# Mutational analysis of a helical minibinder against a Bacteroidota cytochrome c domain

A loop tyrosine is the most distinctive residue of the binding site on the target, a cytochrome c domain-containing protein from Bacteroidota. The starting design is an 83-residue minibinder that lays two helices across this site. All structures and binding effects described here are computed, and none has been measured.

Target sequence: MKKTLVGLALLALAGGPALAQKKPAPKAKIPAKKTATAGVPAASLLQGKSIYTQYCLTCHQADGGGVDGLNPPLTKTDYVLGDKTRLVRVLLNGLQGVDINGEPYNNVMPSQDYLNDQQMADVLTFVRNSFGNKASAVKAAEVKAVRVANKK

Starting binder sequence: NKLAGLSPGGRRRVRLRLLRKILRQVEGSLKLMAEVIADIKAKIAAESDAEQLERPKKHLKQTKFLQQQFKNMIAETRRQIAQ

Folding the sequences together gives this model.
């Protein structure tokens, strides 16, 4: 199956069959050459970033630094880098009244349980590997297990 | 404690810098929340299947709650800056 090299190249080269071919989406944004860290899928990082932008960035900020006294940072905290089960429970149930890196934060983090298991896995994988963090990925099966246990 | 060892004037300057940073972050977040709310409302308006509406409606409700929290934080942060 290999290789429709000619199909790709000739549509760009031959010119004859490339009737009115517009280039696909312009390079307004260069695809990052994101190499998966060992065991961290590049697709999860890309999807996780999209989910972070839609659901998390407004509180945790683009740099993951949060807002002092209000929303905790995501950079190198015990919650982000520690036990994955606890971290998944934060998304399922929300969080309040807990000090992060020894500091209190006044806002309640609401439940994000409208995200499905894959979405949670991807955003947590992204967070665990962004903002200066480096940690293992979160798998959808791990999220599913915690969600099932959390129903009790 | 970052404030330890500073004069009263130094403590005030550090506190004001932090409060102004918080204000910028929360104002920016509030603007983005308005865009998120508009997007969720469009998704709800386009969807006719009641089961597919449960998750977007929950997302909308939580985002509006956060929006109100951020409005309250802006008012309080401005009050603290004025002290």
């Amino acid at each position: 199956m290999k290789k429709t090299l000619v199909g790709l190249a000739l549509l760009a080269l031959a010119g004859g069959p490339a009737l009115a071919q517009k280039k696909p989406a312009p390079k307004a944004k260069i695809p990052a050459k994101k190499t998966a860290t060992a065991g961290v899928p590049a697709a999860s990082l890309l999807q996780g970033k999209s989910i972070y932008t839609q659901y998390c960035l407004t509180c945790h900020q683009a740099d993951g630094g949060g807002v002092d006294g209000l929303n905790p940072p995501l950079t190198k905290t015990d919650y982000v880098l520690g036990d994955k089960t606890r971290l998944v429970r934060v998304l399922l149930n929300g969080l309040q009244g807990v000090d992060i890196n020894g500091e209190p934060y006044n806002n309640v983090m609401p439940s994000q349980d409208y995200l499905n298991d894959q979405q949670m896995a991807d955003v947590l994988t992204f967070v665990r590997n962004s903002f200066g963090n480096k940690a293992s990925a979160v798998k959808a099966a791990e999220v599913k297990a915690v969600r099932v246990a959390n129903k009790k | 404690n970052k404030l330890a060892g500073l004069s009263p004037g130094g403590r005030r300057r550090v506190r004001l810098r932090l409060l102004r940073k918080i204000l910028r972050q929360v104002e920016g977040s509030l603007k983005l929340m308005a865009e998120v709310i508009a997007d969720i409302k469009a998704k709800i308006a386009a969807e006719s299947d009641a089961e597919q509406l449960e998750r977007p409606k929950k997302h909308l409700k939580q985002t509006k709650f956060l929006q109100q929290q951020f409005k309250n934080m802006i008012a309080e942060t401005r009050r603290q800056i004025a002290q």

In the starting model, binder helix 2 surrounds that tyrosine, Tyr114, and continues past target Pro110, Cys59, Leu70 and Asn107. Helix 1 crosses target Val67, Gln61 and Thr58. Each variant is built on the running best, initially the starting design, and is compared with it.

## 1. p.Lys58Ile

The mutation p.Lys58Ile is predicted to be binding-neutral. Binder Lys58, in helix 2, forms a salt bridge with target Asp113 and rests against Tyr114. Isoleucine keeps the tyrosine contact but cannot pair with the acid, and the pose shifts. The salt bridge therefore appears dispensable here. With no gain, the mutation is not carried forward.

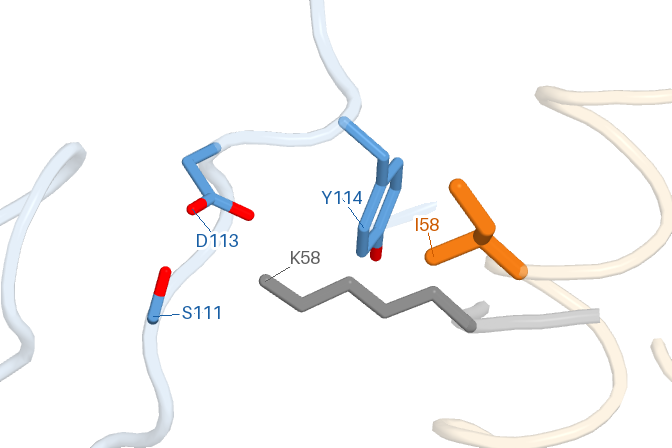
Close-up of p.Lys58Ile, with the old side chain in gray, the new one in orange, and target Ser111, Asp113 and Tyr114 in blue. Here and below, any dashes link polar atoms that lie close in one sampled model; the text goes by what most predictions agree on, which may be fewer bonds.

## 2. p.His59Ile

Predicted binding strength for the p.His59Ile variant is far lower than for the running best. Binder His59, in helix 2, lies against target Tyr55 and Tyr114, whereas the isoleucine variant cannot be placed reliably on the target. A side chain that branches next to the backbone may fit poorly beside these rings. The running best is unchanged.

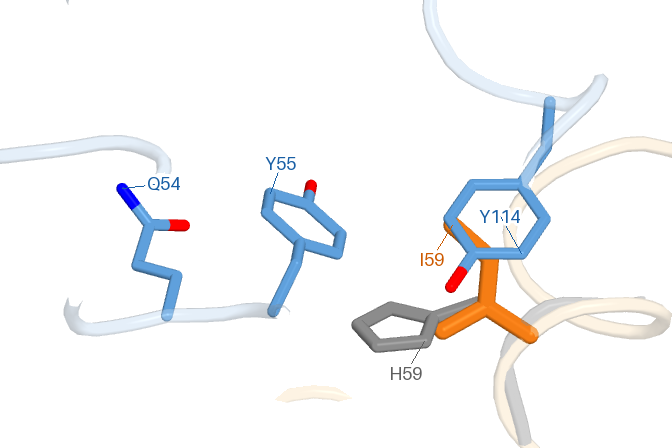
The p.His59Ile variant laid onto the earlier pose, beside target Gln54, Tyr55 and Tyr114.

## 3. p.Leu32Glu

The p.Leu32Glu substitution reduces predicted affinity for the target. Binder Leu32, in helix 1, only grazes target Leu57 and Thr58, yet glutamate leaves the binding mode uncertain. With so little contact to lose, the likelier cost is that of bringing a charge close to an uncharged surface. Leucine is retained.

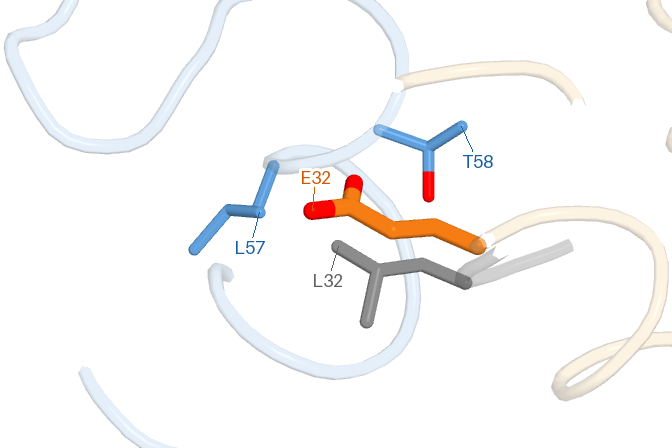
Close-up of p.Leu32Glu with target Leu57 and Thr58.

## 4. p.Ile22Trp

Following p.Ile22Trp, the computed affinity of the binder decreases sharply relative to the running best. Binder Ile22, in helix 1, makes a hydrophobic contact with Val67 in a target loop. No dependable complex emerges with tryptophan, whose indole is probably too large for the space against that loop. The mutation is dropped.

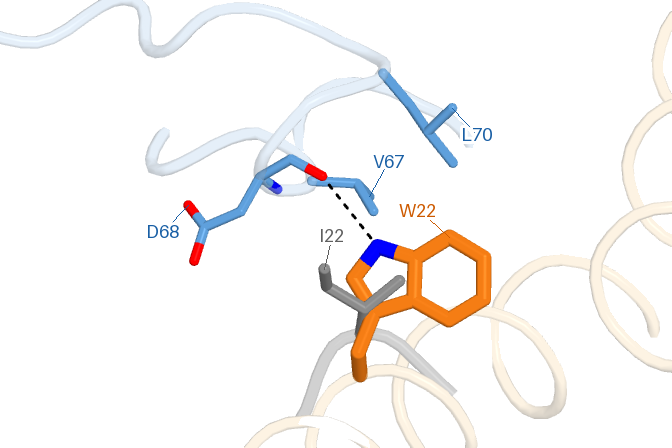
Close-up of p.Ile22Trp with target Val67, Asp68 and Leu70.

## 5. p.Ser48Asp

Predicted binding with p.Ser48Asp holds. Position 48 lies in the loop between the binder helices, where neither residue makes lasting contact with the target. The pose nevertheless shifts, and binder Arg55 loses its hydrogen bond to the backbone of target Tyr114 at no evident cost. The starting design remains the running best.

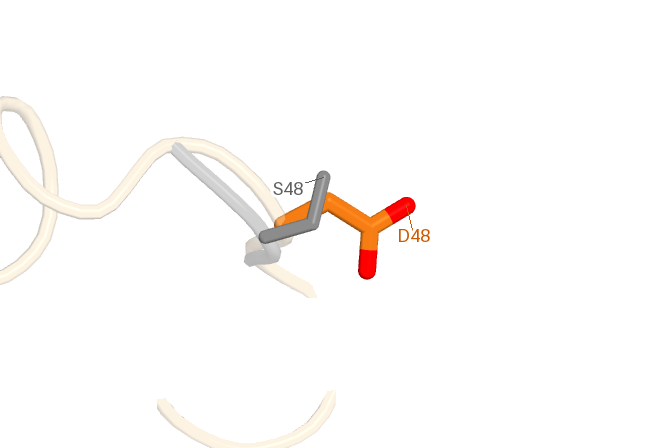
Close-up of p.Ser48Asp, with the old binder laid onto the new pose and no target residue near enough to draw.

## 6. p.Ser29Tyr/p.Gln62Thr/p.Met73Phe

The combination p.Ser29Tyr/p.Gln62Thr/p.Met73Phe is a large predicted loss for binding. In helix 1, binder Ser29 hydrogen-bonds to target Gln61 and the Thr58 backbone. In helix 2, binder Gln62 bonds to the target Ser111 backbone and touches Tyr114, while binder Met73 lies against target Leu70 and Asn107.

The variant has no trustworthy pose and is set aside. Crowding by tyrosine in place of the small serine is plausible, but the effects of the three mutations cannot be separated.

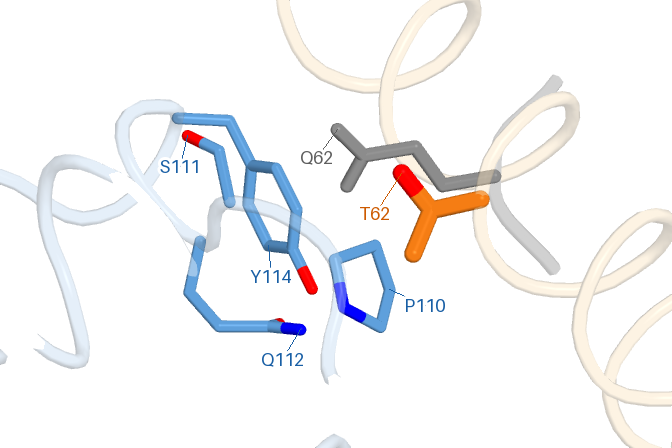
Close-up of p.Gln62Thr with target Pro110, Ser111, Gln112 and Tyr114.

## 7. p.Ile22Val/p.Gln25Met/p.Arg55Lys

Modelled binding strength for the p.Ile22Val/p.Gln25Met/p.Arg55Lys variant is lower than for the running best. Binder Ile22 and Gln25, in helix 1, both meet target Val67, and the glutamine also reaches target Gln61. Binder Arg55, in helix 2, leans on target Tyr114 and bonds to its backbone.

These fairly conservative mutations remove a methyl group, an amide and a guanidinium group, and the complex becomes poorly defined. Small losses in packing and hydrogen bonding may add up, although one mutation could dominate. None is kept.

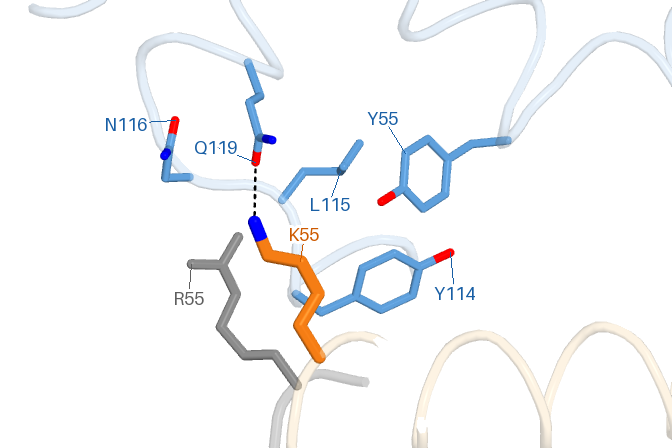
Close-up of p.Arg55Lys with target Tyr55, Tyr114, Leu115 and Asn116.

## 8. p.Ser29His/p.Arg55Asn/p.Gln69Leu

The p.Ser29His/p.Arg55Asn/p.Gln69Leu substitutions greatly reduce expected affinity for the target. Histidine puts a ring where binder Ser29 fits against target Thr58 and Gln61, and asparagine lacks the reach of binder Arg55 toward target Tyr114. Binder Gln69, in helix 2, only brushes target Asn107 and Val108 before mutation.

No reliable placement is obtained, and the variant is discarded. The result agrees with variant 6 in suggesting limited room at position 29, though neither isolates that position.

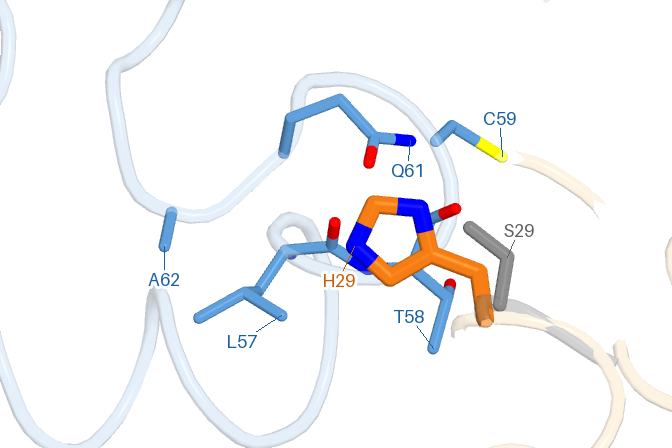
Close-up of p.Ser29His, with the variant laid onto the earlier pose near target Thr58, Cys59 and Gln61.

## 9. p.Gln25Trp

Predicted affinity following p.Gln25Trp, with the running best as reference, decreases steeply. Binder Gln25 fits against target Gln61 and Val67, but with tryptophan the position of the binder is unresolved. This target loop presumably accommodates a slim, flexible, polar side chain more easily than a rigid double ring. Glutamine stays.

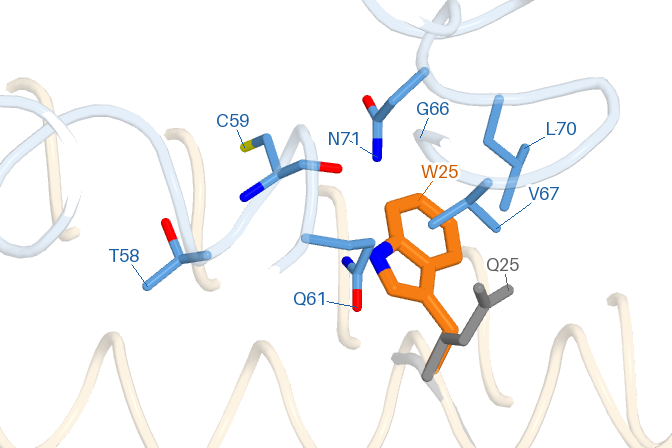
The p.Gln25Trp variant laid onto the earlier pose, with target residues including Gln61, Gly66 and Val67.

## 10. p.Gln25Tyr

Computed binding with p.Gln25Tyr worsens greatly. The glutamine's contacts with target Gln61 and Val67 again give way to an uncertain pose. Tyrosine offers a hydroxyl for hydrogen bonding, so a polar group alone seems insufficient, and aromatic bulk is the likely problem it shares with tryptophan. The starting design is still the running best.

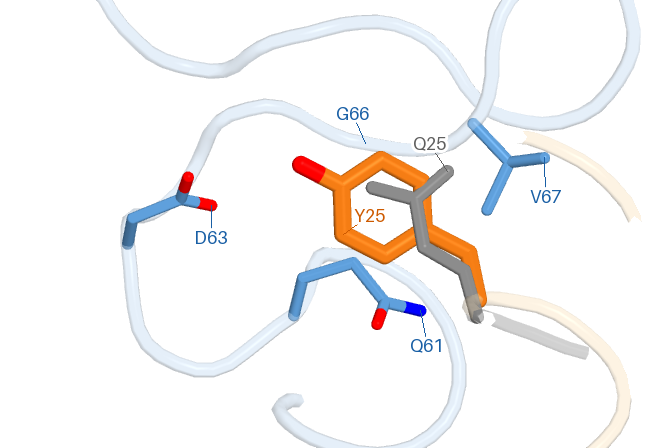
The p.Gln25Tyr variant laid onto the earlier pose, beside target Gln61, Asp63, Gly66 and Val67.

## 11. p.His59Ala

The mutation p.His59Ala is a predicted gain for binding. Alanine gives up the histidine's contact with target Tyr55 but still touches Tyr114. As the pose shifts, binder Arg55 gains a hydrogen bond to the target Leu115 backbone, and binder Gln62 loses its bond to the target Ser111 backbone.

Alanine favors helix formation, and its small size may let helix 2 settle better against the tyrosine loop. The large loss with isoleucine suggests that size and shape matter more here than hydrophobicity. This variant becomes the running best.

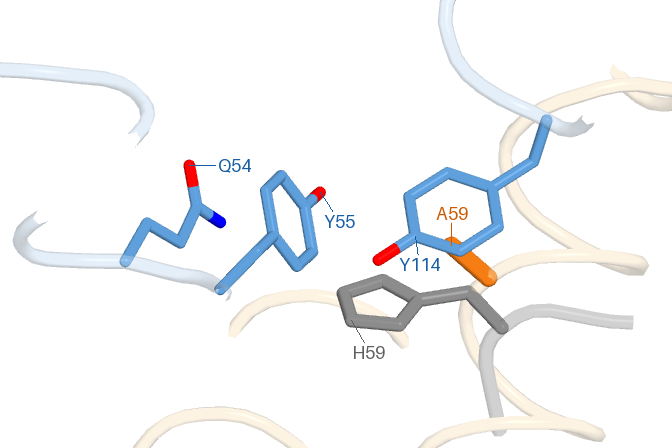
Close-up of p.His59Ala with target Gln54, Tyr55 and Tyr114.

## 12. p.Met73Asn

Predicted binding strength for the p.Met73Asn variant is far higher than for the running best. Binder Met73 touches target Leu70 and Asn107 without hydrogen bonding. Asparagine preserves the leucine contact and forms a hydrogen bond to Asn107. The pose also adjusts, bringing binder Gln62 against target Pro110 and binder Phe70 against target Thr58.

The gain probably reflects a polar partner for the target asparagine, together with better seating of helix 2. Binder Asn73 is carried forward with Ala59.

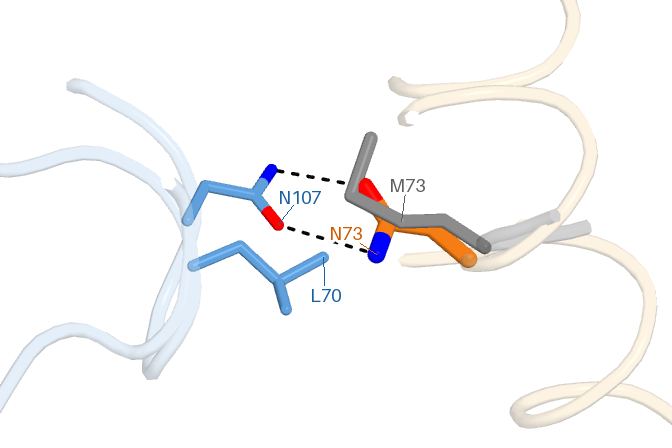
Close-up of p.Met73Asn with target Leu70 and Asn107.

## 13. p.Gln25Asn/p.Val36Arg/p.Gln62Glu

The p.Gln25Asn/p.Val36Arg/p.Gln62Glu substitutions reduce modelled affinity for the target. Binder Asn25 still meets target Val67, and binder Glu62 still lies against target Pro110 and Tyr114. In helix 1, where Val36 scarcely reaches target Gln54, arginine rests on target Tyr55 and hydrogen-bonds to it.

These contacts do not explain the loss. One possibility is the cost of partly burying the glutamate's charge between a proline and a tyrosine, but no mutation is tested alone. The set is not adopted.

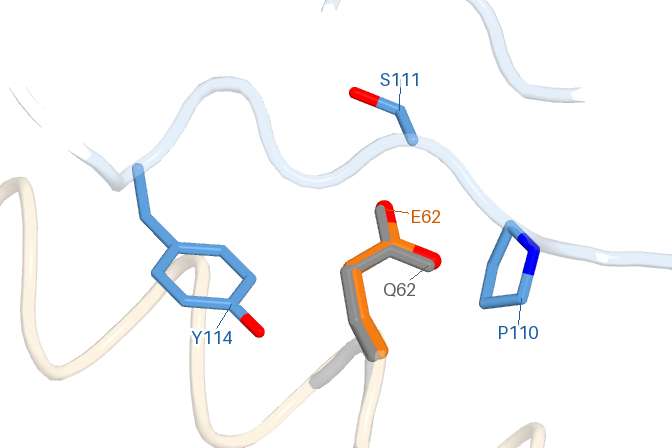
Close-up of p.Gln62Glu with target Pro110, Ser111 and Tyr114.

## 14. p.Leu18Arg/p.Gln62Val/p.Phe70Asn

Predicted binding with p.Leu18Arg/p.Gln62Val/p.Phe70Asn improves. Binder Leu18, in helix 1, makes only marginal contact with target Asp68, whereas arginine lies along it and forms a salt bridge. Binder Val62 keeps the contacts with target Pro110 and Tyr114, now through a nonpolar side chain. In helix 2, Asn70 gives up the phenylalanine's contacts with target Thr58 and Cys59 and makes no stable replacement.

The charge pair and the hydrophobic match at position 62 may outweigh the lost ring, although the individual contributions are unknown. All three mutations enter the running best.

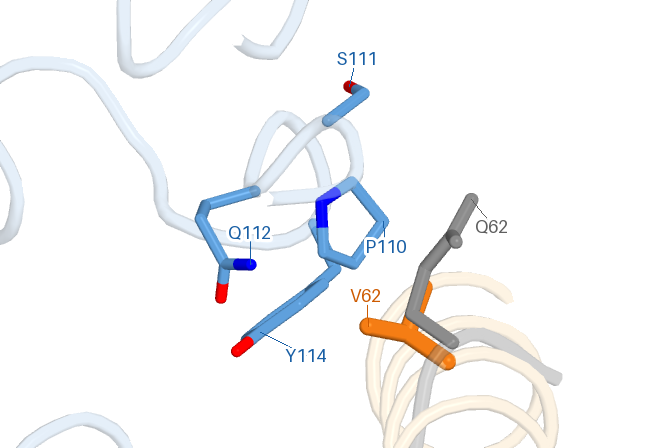
Close-up of p.Gln62Val with target Pro110, Ser111, Gln112 and Tyr114.

## 15. p.Lys43Arg

The mutation p.Lys43Arg is computed to be binding-neutral. Binder Lys43, in helix 1, only skims target Gln54, while arginine hydrogen-bonds to target Tyr55. At the edge of the interface, such a bond may do little more than replace one with water. Lysine is retained.

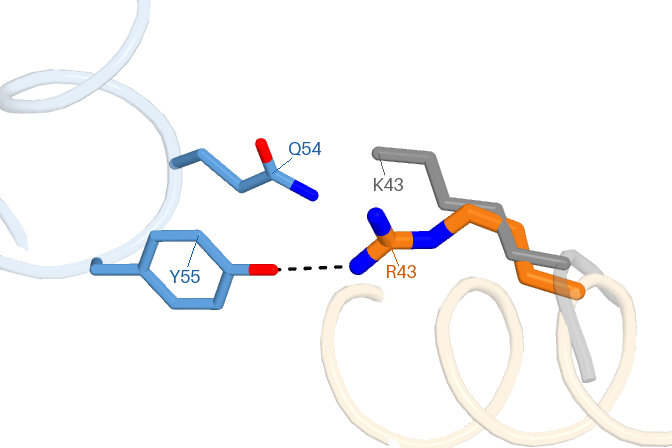
Close-up of p.Lys43Arg with target Gln54 and Tyr55.

## 16. p.Leu32Val

Expected binding strength for the p.Leu32Val variant is about level with the running best. Valine exchanges the leucine's faint contacts with target Leu57 and Thr58 for firmer contact with Thr58, and binder Ser29 also settles against that threonine. The added packing brings no evident benefit, which suggests that position 32 contributes little directly. The running best stands.

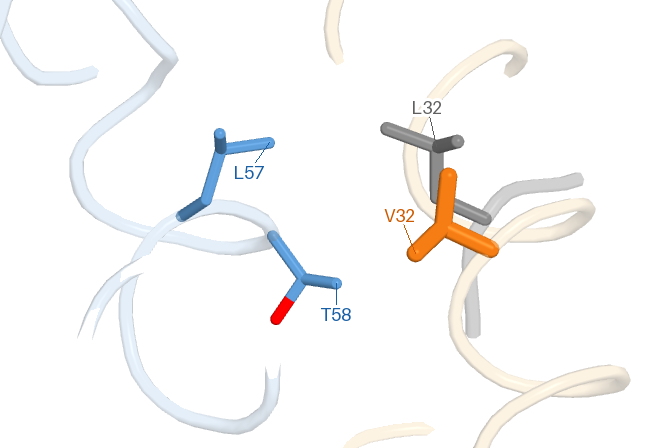
Close-up of p.Leu32Val with target Leu57 and Thr58.

## 17. p.Lys2Pro/p.Leu32Ala/p.Glu35Leu

The p.Lys2Pro/p.Leu32Ala/p.Glu35Leu substitutions are neutral with respect to predicted affinity. Binder position 2, in the N-terminal loop, and position 35, in helix 1, have no persistent target contact before or after mutation. Binder Ala32 lightly touches target Thr58. Alongside the valine result, this suggests that the loss with glutamate at position 32 arises from its charge rather than from removing leucine. These mutations are not carried forward.

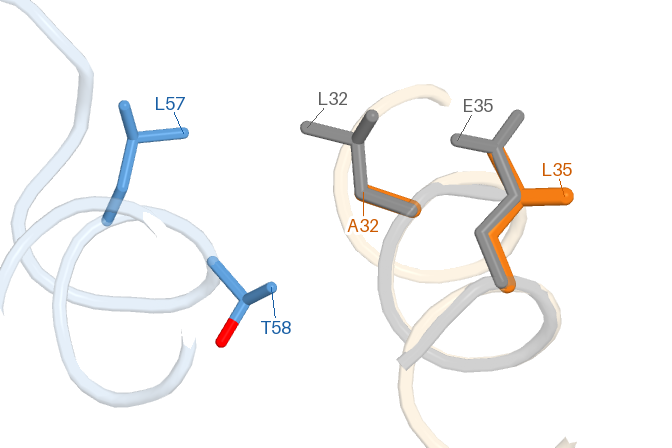
Close-up of p.Leu32Ala/p.Glu35Leu with target Leu57 and Thr58.

## Final design and preferences of the target

The best design overall is variant 14, which carries p.Leu18Arg/p.His59Ala/p.Gln62Val/p.Phe70Asn/p.Met73Asn relative to the start. Its predicted binding is far better than that of the starting design, and its interface is modelled with confidence.

Final binder sequence: NKLAGLSPGGRRRVRLRRLRKILRQVEGSLKLMAEVIADIKAKIAAESDAEQLERPKKALKVTKFLQQQNKNNIAETRRQIAQ

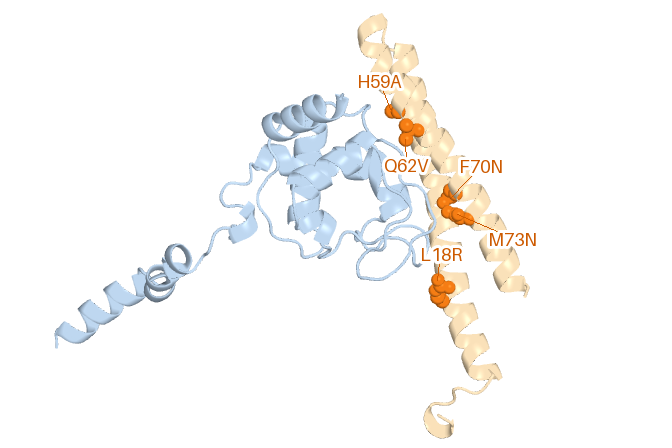
The whole final complex, with the target in pale blue, the binder in pale orange and the side chains that differ from the start as orange spheres.

On helix 2, the predictions favor compact nonpolar side chains against target Tyr114, flanked by long basic ones. Binder Ala59 and Val62 touch the tyrosine, and binder Arg55 hydrogen-bonds to the backbone of target Asp113, Tyr114 and Leu115. Binder Lys58 pairs with target Asp113, although isoleucine serves about as well in the starting design. Further along, binder Phe65 and Leu66 cover target Pro110, binder Gln69 bonds to the target Val108 backbone, and binder Asn73 offers a short amide to target Asn107. Alanine at 59 and asparagine at 73 have the clearest support, since each improves predicted binding as a single mutation.

On helix 1, the favored arrangement places a positive charge at position 18 opposite target Asp68, an aliphatic residue at 22 against target Val67, glutamine at 25 bonding to the target Gly66 backbone, and a small hydroxyl side chain at 29 beside target Thr58 and Gln61. Support for binder Arg18 and Ser29, as for Arg55 and Val62, comes only from modelled contacts and combined mutations.

The predictions disfavor large aromatic residues at binder positions 22 and 25, and possibly 29, along with isoleucine at 59 and a negative charge at 32, and possibly 62. Mutations away from the interface and an added hydrogen bond at its edge leave predicted binding about the same.